Substitutions in a minibinder against a Chloracidobacterium epimerase

The target is a nucleoside-diphosphate-sugar epimerase from Chloracidobacterium. The site comprises an exposed strand, a neighbouring helix and nearby loops.

Target sequence: MKQTWLVTGGTGYLGVHVAAALGATVAGRRQGLGLFTPALAEALAHHQVIVHLAAHVAKAPEAAADCFEVNSDGTRWLCAQLTEQHVLLLASTKDVYGAHADHYPAVPESCPTTLRGQNAYAWSKWLAEEYARFYASQRGFRLCVLRLSTMFAPPTPGNPGGLVSRFADAIRRGQPLTLRWQGRQVRDVLPVTELVRVLRACAALSDAHDTFNETFNIGGGPDYAYSLVELAQRIGRACGRTPVLHLTDVEPAPDDQRHYVSDLSKAGARLGWKPDFDVEAVLKWA

Starting minibinder, 65 residues: MKRFQFLGFTIEIDTESTMEKFLASLQEELVKGIEAGDDSPEMKEYARDLAKLQADYKKWVEENH

The predicted pose of the binder on its target:
């Protein structure tokens, strides 16, 4: 059976690349297909695989209400539109683990997600996961929750990126990067091209089963884990530029994980996927 | 603000405490590599550049104290 794809947030930082690679219908406000609209509800009825990337990604305390409305209530609304004909691939975040993650050299899916240090963004994504699990049980759609680590993609105008994008922009411009905690924080990184491989694998796995409700950590894993200082070095080499790092002794924010590396054992066993990319080649386009 | 070079970076340090903690963390990585038997050209470059950074910092401290 030929799969039909719809990507919410398909004009966003990751979504533009995901939608293009999958040949997906792009759902966003500019297409008249925003969350909470009858038009999106109608579009969902004509697609089998729904990639839910639409989110409000803001860490400031004043953004909390928007995070809960978009991430939690928006996911709940989306799930209420789905039936047993659908597969939902839900973009979540490593941030759902909060400070529990700091106890693991590589964080497994069994790591607790009880409240410990999560900000409103992280908590809103955790609630989105729980809404999706509840509605999958009630409405019979197949569910794959993807707890994404530090993702990066080619920049597009008007789409602010995350950590890797901010580092790349600063290094290209010759602007100093100020790093808390002497840049010792660790993140595993994954390019958007690998996310597309994961999405295809999840859709294929869900087709092979009568029921499907899985949660996966998705990231670069131990082979692509770097301190912030090392990440800057690698970006500098890729860009042909010498980074300028302003190191400080300021502690990371309480809601900012000190060390996060995905344990990819489950994704490997269930999806047959292991990240495989040339770090410096992909960082050239970051 | 004083600038230092390490492994192709330009590094600016806000305080001597920040630099001392940074150097300690680099030394820990060097010791771990030596204990693991890492004999690579990358580890040798790291060791040489760390020694240079330590010397540059020590000289700066002496000139400014």
């Amino acid at each position: 059976m030929k799969q039909t794809w719809l990507v919410t947030g398909g004009t966003g930082y990751l979504g533009v690349h995901v939608a293009a690679a999958l040949g997906a219908t792009v759902a966003g406000r500019r297409q008249g297909l925003g969350l909470f609209t009858p038009a999106l509800a109608e579009a969902l009825a004509h697609h089998q695989v729904i990639v839910h990337l639409a989110a409000h990604v803001a860490k400031a305390p004043e953004a909390a209400a928007d995070c809960f409305e978009v991430n939690s209530d928006g996911t709940r609304w989306l799930c209420a539109q789905l039936t047993e004909q659908h597969v939902l691939l839900l973009a979540s975040t490593k941030d759902v683990y909060g400070a529990h993650a700091d106890h693991y050299p590589a964080v497994p899916e069994s790591c607790p997600t009880t409240l410990r240090g999560q900000n409103a963004y992280a908590w809103s994504k955790w609630l989105a996961e729980e809404y999706a699990r509840f509605y999958a049980s009630q409405r019979g759609f197949r569910l794959c929750v993807l707890r994404l680590s530090t993702m990066f993609a080619p920049p597009t105008p008007g789409n602010p990126g995350g950590l890797v994008s901010r580092f790349a922009d600063a290094i290209r411009r010759g602007q100093p990067l100020t790093l808390r905690w002497q840049g010792r924080q660790v993140r595993d990184v994954l390019p958007v091209t690998e996310l597309v491989r994961v999405l295809r694998a999840c859709a294929a796995l869900s087709d092979a089963h009568d029921t499907f409700n899985e949660t996966f950590n998705i990231g670069g894993g131990p082979d692509y884990a770097y301190s912030l200082v090392e990440l800057a070095q690698r970006i500098g080499r890729a860009c042909g530029r010498t980074p300028v790092l302003h190191l400080t002794d300021v502690e990371p924010a309480p809601d900012d994980q000190r060390h996060y590396v995905s344990d990819l054992s489950k994704a490997g066993a269930r999806l047959g996927w292991k990240p495989d990319f040339d770090v410096e080649a992909v960082l050239k386009w970051a | 603000m004083k600038r230092f070079q390490f492994l192709g970076f330009t590094i600016e340090i806000d305080t001597e405490s920040t630099m001392e903690k940074f150097l300690a963390s680099l030394q820990e990585e060097l010791v771990k590599g030596i204990e693991a038997g890492d004999d690579s050209p990358e580890m040798k470059e790291y060791a040489r550049d760390l020694a240079k950074l330590q010397a540059d910092y020590k000289k700066w401290v002496e000139e400014n104290h």

All structures and changes in binding described here are computed rather than measured.

Initially, binder Thr10, Glu12 and Asp14 form backbone hydrogen bonds along target Pro243, Leu245 and Leu247, pairing the binder's second strand with the target's. From the binder's first helix, Thr18, Lys21 and Phe22 cover a patch including target Gln182, Leu247 and Asp249. Each variant is compared with the parent sequence, the best design at that point.

Glu12Trp lowers predicted affinity. The binder's strand glutamate lies against target Val244 and His246 while its backbone pairs with Leu245 and Leu247. The variant cannot be placed reliably, so crowding by the bulky indole is only a possible explanation.

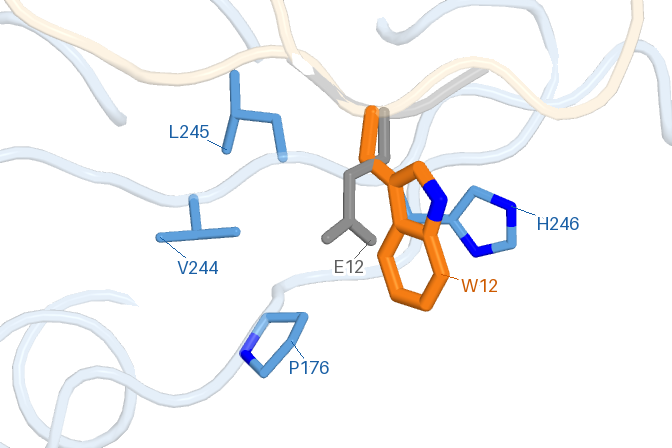
Glu12Trp near target Val244, Leu245 and His246, with the old side chain gray, the new one orange and target residues blue. In every panel, a dashed line is a polar contact in that particular model; the text follows the consensus of the predictions, so the two can differ.

The modelled grip of the Glu12Leu + Asp14Lys variant loosens sharply. Both original residues bond to the backbone of target Leu247, and Asp14, just beyond the binder strand, also touches target Thr248. No dependable pose emerges, and the effects of replacing the two acids cannot be separated.

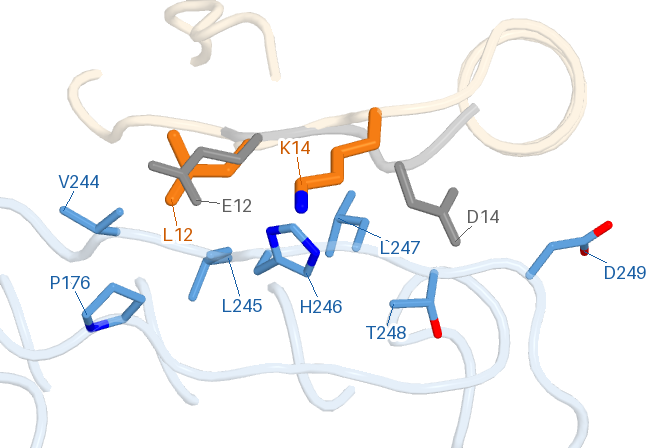
Glu12Leu + Asp14Lys beside the target segment from Val244 to Asp249.

On this prediction, Ile11Tyr would make binding weaker. The strand isoleucine makes a hydrophobic contact with target Leu247. The tyrosine's placement is uncertain, but its larger, polar-tipped ring may fit poorly there.

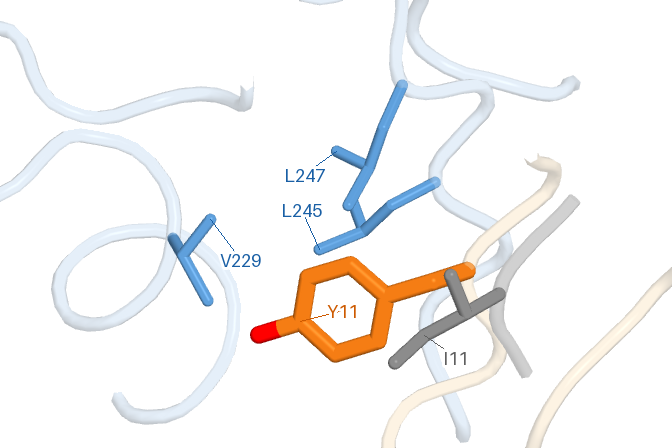
Ile11Tyr with target Val229, Leu245 and Leu247.

With Asp14Leu + Phe22His, the binder is expected to bind far less avidly. In the parent sequence, Phe22 rests against target Gln182, Val229 and Leu247. A smaller, more polar histidine may cover this patch poorly, although the complex is uncertain and replacing binder Asp14 could also contribute.

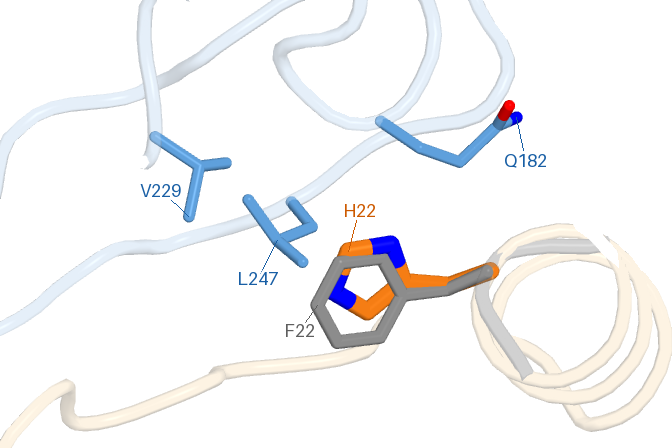
Phe22His with target Gln182, Val229 and Leu247.

According to the prediction, Ser25Trp makes the binder much better at holding the target. The serine, in the first helix, only grazes target Arg184, whereas tryptophan packs against both Arg184 and Ser227. Its broad ring probably buries surface that serine cannot reach. This variant becomes the parent sequence.

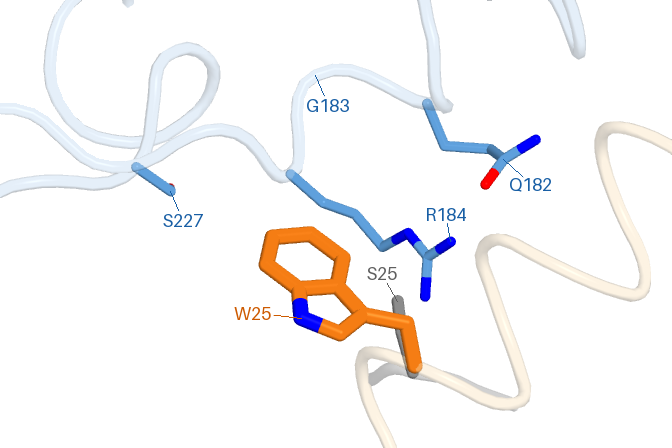
Ser25Trp with target Gln182, Gly183, Arg184 and Ser227.

Judged against the new parent sequence, Asp14Asn + Thr18Ile confers greatly diminished predicted binding. Binder Asp14 touches target Thr248, while Thr18 sits against target Leu247 and Thr248 and hydrogen-bonds to the Asp249 backbone. Losing the threonine hydroxyl is a plausible cause, but the variant has no reliable pose and isolates neither substitution.

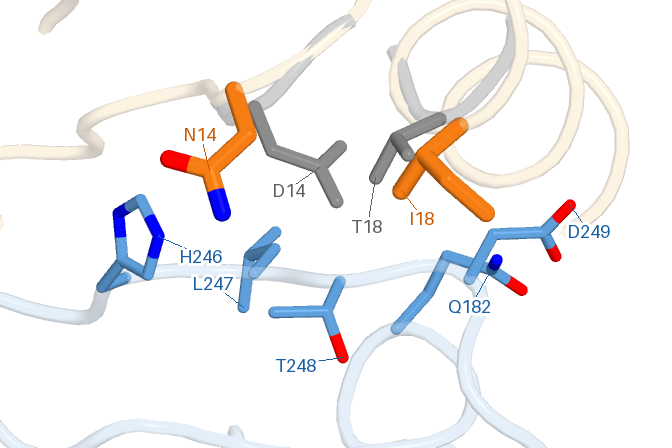
Asp14Asn + Thr18Ile near target Leu247, Thr248 and Asp249.

Ile11Arg lowers computed affinity steeply. It puts a long, charged side chain where isoleucine meets target Leu247. The resulting contacts are unknown, but burying a charge against leucine is likely to be costly.

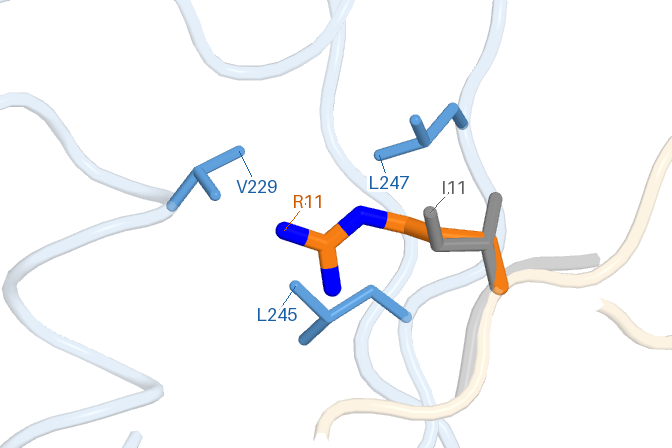
Ile11Arg with target Val229, Leu245 and Leu247.

The predicted grip of the Ile11Tyr + Asp14Ile variant loosens greatly. The original residues contact target Leu247 and Thr248, respectively, and their replacements cannot be positioned with confidence. Tyrosine alone is unfavourable in the starting design, and a branched, nonpolar residue in the binder loop may add to the cost.

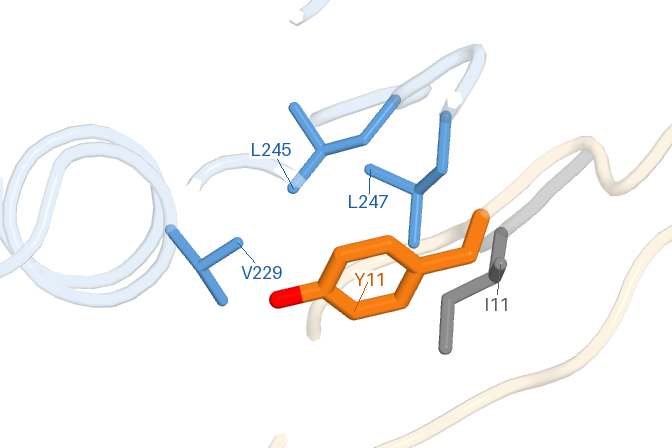
Ile11Tyr beside target Val229, Leu245 and Leu247.

On this prediction, Leu7Gln + Glu12Gly would leave binding about the same. In a binder loop, Gln7 trades leucine's packing against target Gln233 for a hydrogen bond and keeps the backbone bond. Binder Gly12 gives up contact with target Val244 and His246 but still pairs with Leu245 and Leu247. The backbone seems to matter most at position 12, unless the substitutions offset each other. Neither is retained.

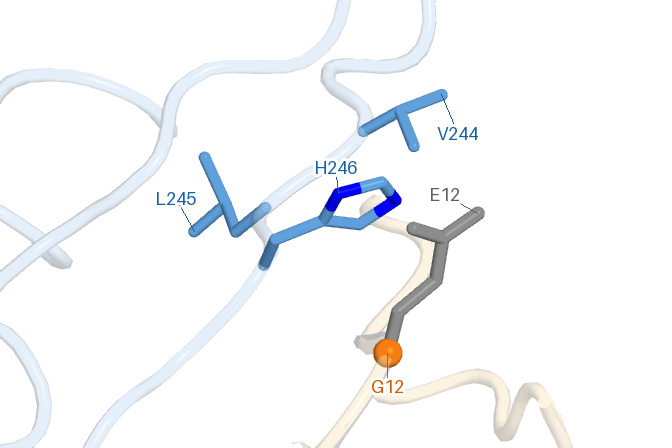
Glu12Gly with target Val244, Leu245 and His246.

With Leu7Phe, the binder is expected to bind much as before. Leucine packs against target Gln233 and makes a backbone hydrogen bond to it, while phenylalanine only brushes it. This loop contact appears to contribute little, and the parent sequence stands.

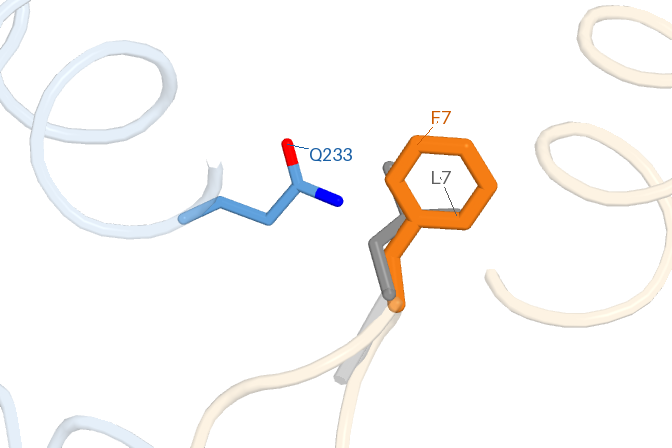
Leu7Phe with target Gln233.

According to the prediction, Arg3Lys + Ile11Val makes the binder about equally good at holding the target. Binder loop residue Arg3 scarcely reaches target Val244, and lysine has no lasting contact. Binder Val11 preserves the packing against target Leu247, suggesting that a compact, branched hydrophobe suffices. The pair is not carried forward.

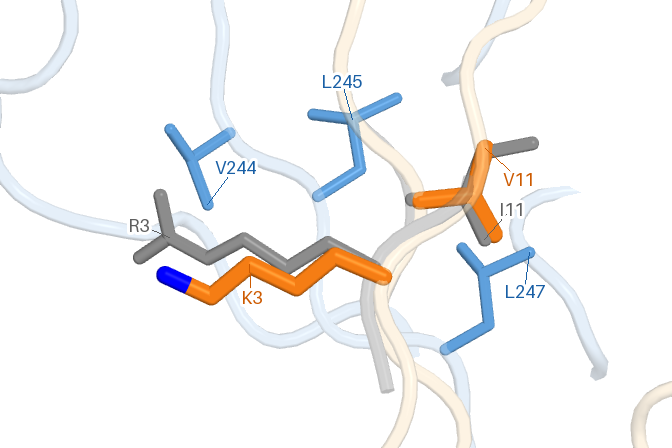
Arg3Lys + Ile11Val with target Val244, Leu245 and Leu247.

Relative to the parent sequence, Thr10Val + Trp25Phe confers diminished computed binding. Binder Val10 keeps threonine's backbone bonds to target Pro243 and Leu245 and its contact with Val244. Binder Phe25 still meets target Arg184 but loses Ser227. The smaller ring is thus the likelier cause, although neither substitution is tested alone.

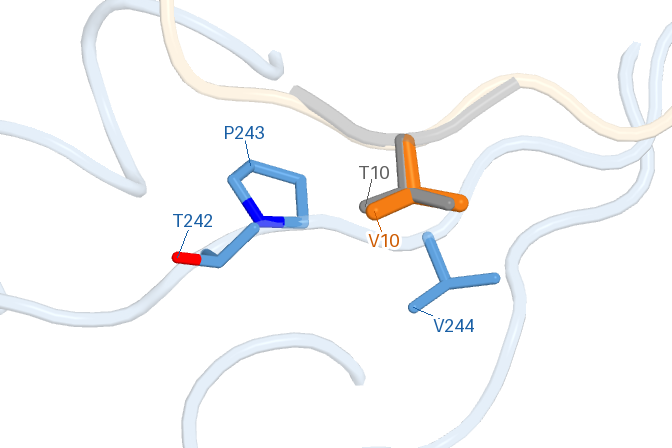
Thr10Val with target Thr242, Pro243 and Val244.

Ile13Ala + Lys21His raises predicted affinity. Binder strand residue Ile13 only skims target His246 and Leu247, and alanine skims just the latter. Binder His21 keeps lysine's packing against target Gln182 and Asp249, replacing the salt bridge to Asp249 with a hydrogen bond. Binder Ser17 and Thr18 also gain hydrogen bonds to that aspartate, while Glu12 loses contact with target Val244. The richer polar network may explain the gain, which cannot be assigned to either substitution. Both enter the parent sequence.

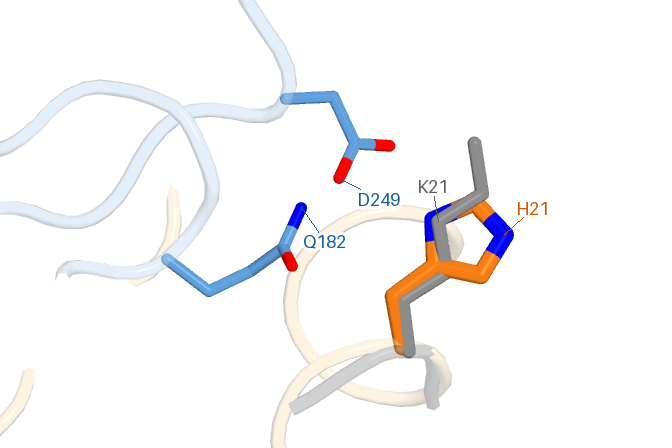
Lys21His with target Gln182 and Asp249.

The modelled grip of the Ile11Asp variant loosens drastically. Isoleucine's partner is still target Leu247, and no trustworthy complex is obtained with aspartate. Together with the arginine result, this suggests that the hydrophobic surface accepts neither charge.

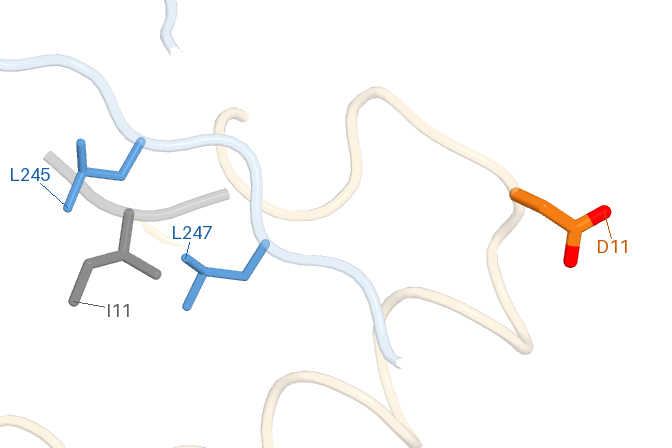
Ile11Asp with target Leu245 and Leu247.

On this prediction, Glu12Thr would make little difference to binding. Threonine loses glutamate's hydrogen bond to target His246 but still lies against it and maintains backbone pairing with Leu245 and Leu247. As with glycine, the carboxylate appears dispensable. The parent sequence keeps Glu12.

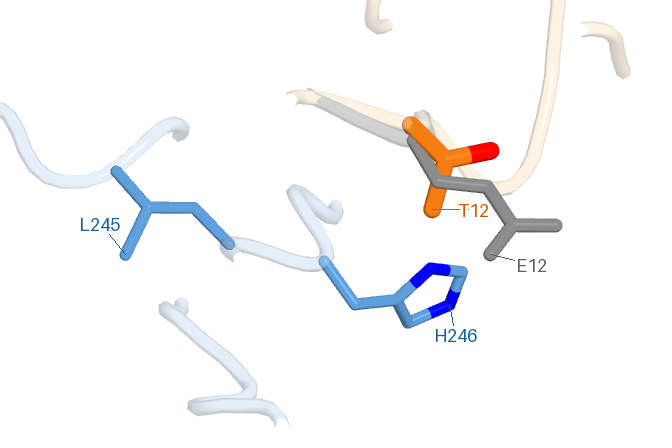
Glu12Thr with target Leu245 and His246.

With Phe9Met, the binder is predicted to bind more avidly. This strand position faces target Gln233, Pro243 and Leu245 in both designs, but methionine touches Ala232 in place of Val229. Binder Ile11 gains contact with target Leu245, while Leu7 loses its backbone bond to target Gln233. The flexible methionine may settle between the target's helix and strand more easily than a rigid ring. It is carried forward.

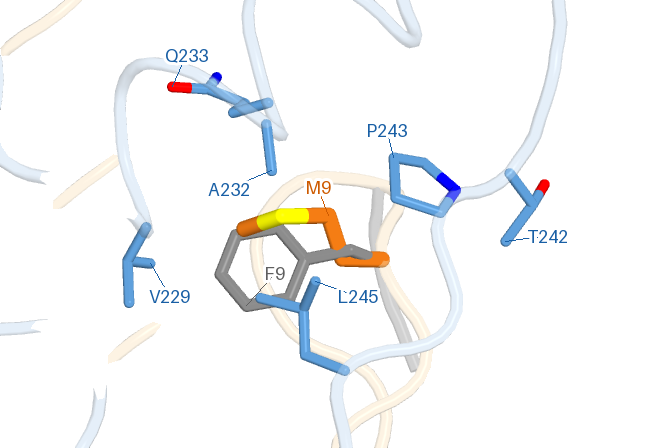
Phe9Met with target Val229, Ala232, Gln233, Pro243 and Leu245.

Judged against the parent sequence, Asp14Asn + His65Asn confers essentially no change in predicted binding. Binder Asn14 keeps the backbone bond to target Leu247 and the contact with Thr248, and the binder's terminal residue has no steady contact in either form. This tolerance points to Thr18Ile as the likely cause of the earlier loss with Asp14Asn + Thr18Ile, though the parent sequences differ. Neither asparagine is retained.

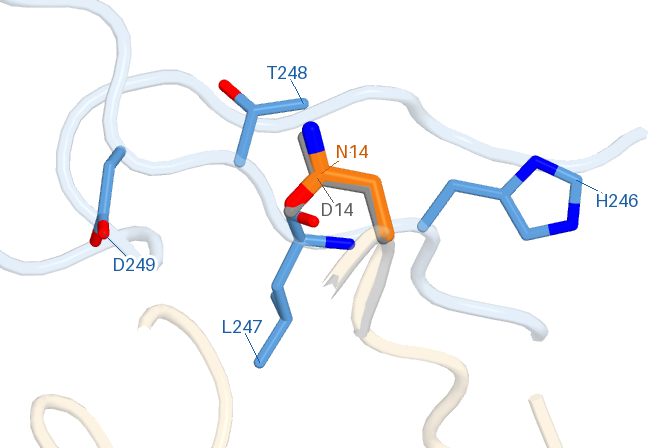
Asp14Asn with target His246, Leu247, Thr248 and Asp249.

The best design overall carries Phe9Met + Ile13Ala + Lys21His + Ser25Trp. Its predicted binding is far better than that of the starting design, and its interface is modelled with confidence.

Final sequence: MKRFQFLGMTIEADTESTMEHFLAWLQEELVKGIEAGDDSPEMKEYARDLAKLQADYKKWVEENH

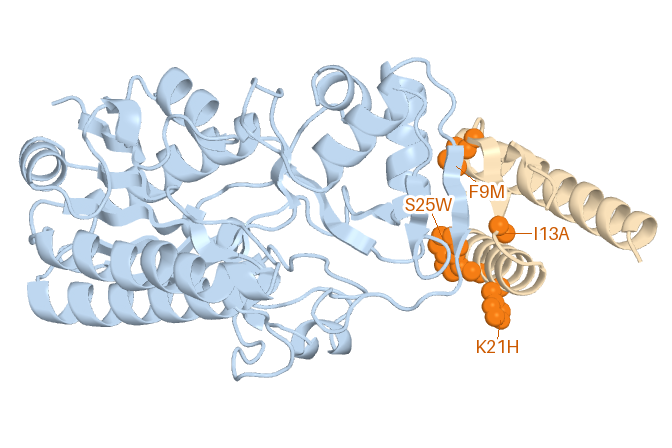
The final complex, with the target pale blue, the binder pale orange and side chains that differ from the start as orange spheres.

The predictions favour a binder that pairs its backbone with target Pro243, Leu245 and Leu247 through positions 10, 12 and 14. Along that strand, they prefer flexible methionine to phenylalanine at 9 and call for a compact hydrophobe, isoleucine or valine, at 11. Position 12 accepts glutamate, threonine and apparently glycine, and position 14 accepts aspartate or asparagine. In the binder helix, they favour hydrogen-bonding Ser17, Thr18 and His21 around target Asp249, an arrangement seen together with Ala13. Aromatic residues complete the interface, with Phe22 against target Gln182 and Leu247 and a large Trp25 against target Arg184, Ser227 and Val229. Binder positions 3, 7 and 65 appear permissive.

The predictions argue against charge or tyrosine at binder position 11, tryptophan at 12 and a side chain as small as serine at 25. Isoleucine at 18, histidine at 22, phenylalanine at 25, leucine at 12, and lysine, leucine or isoleucine at 14 also warrant caution, although that evidence comes only from paired substitutions.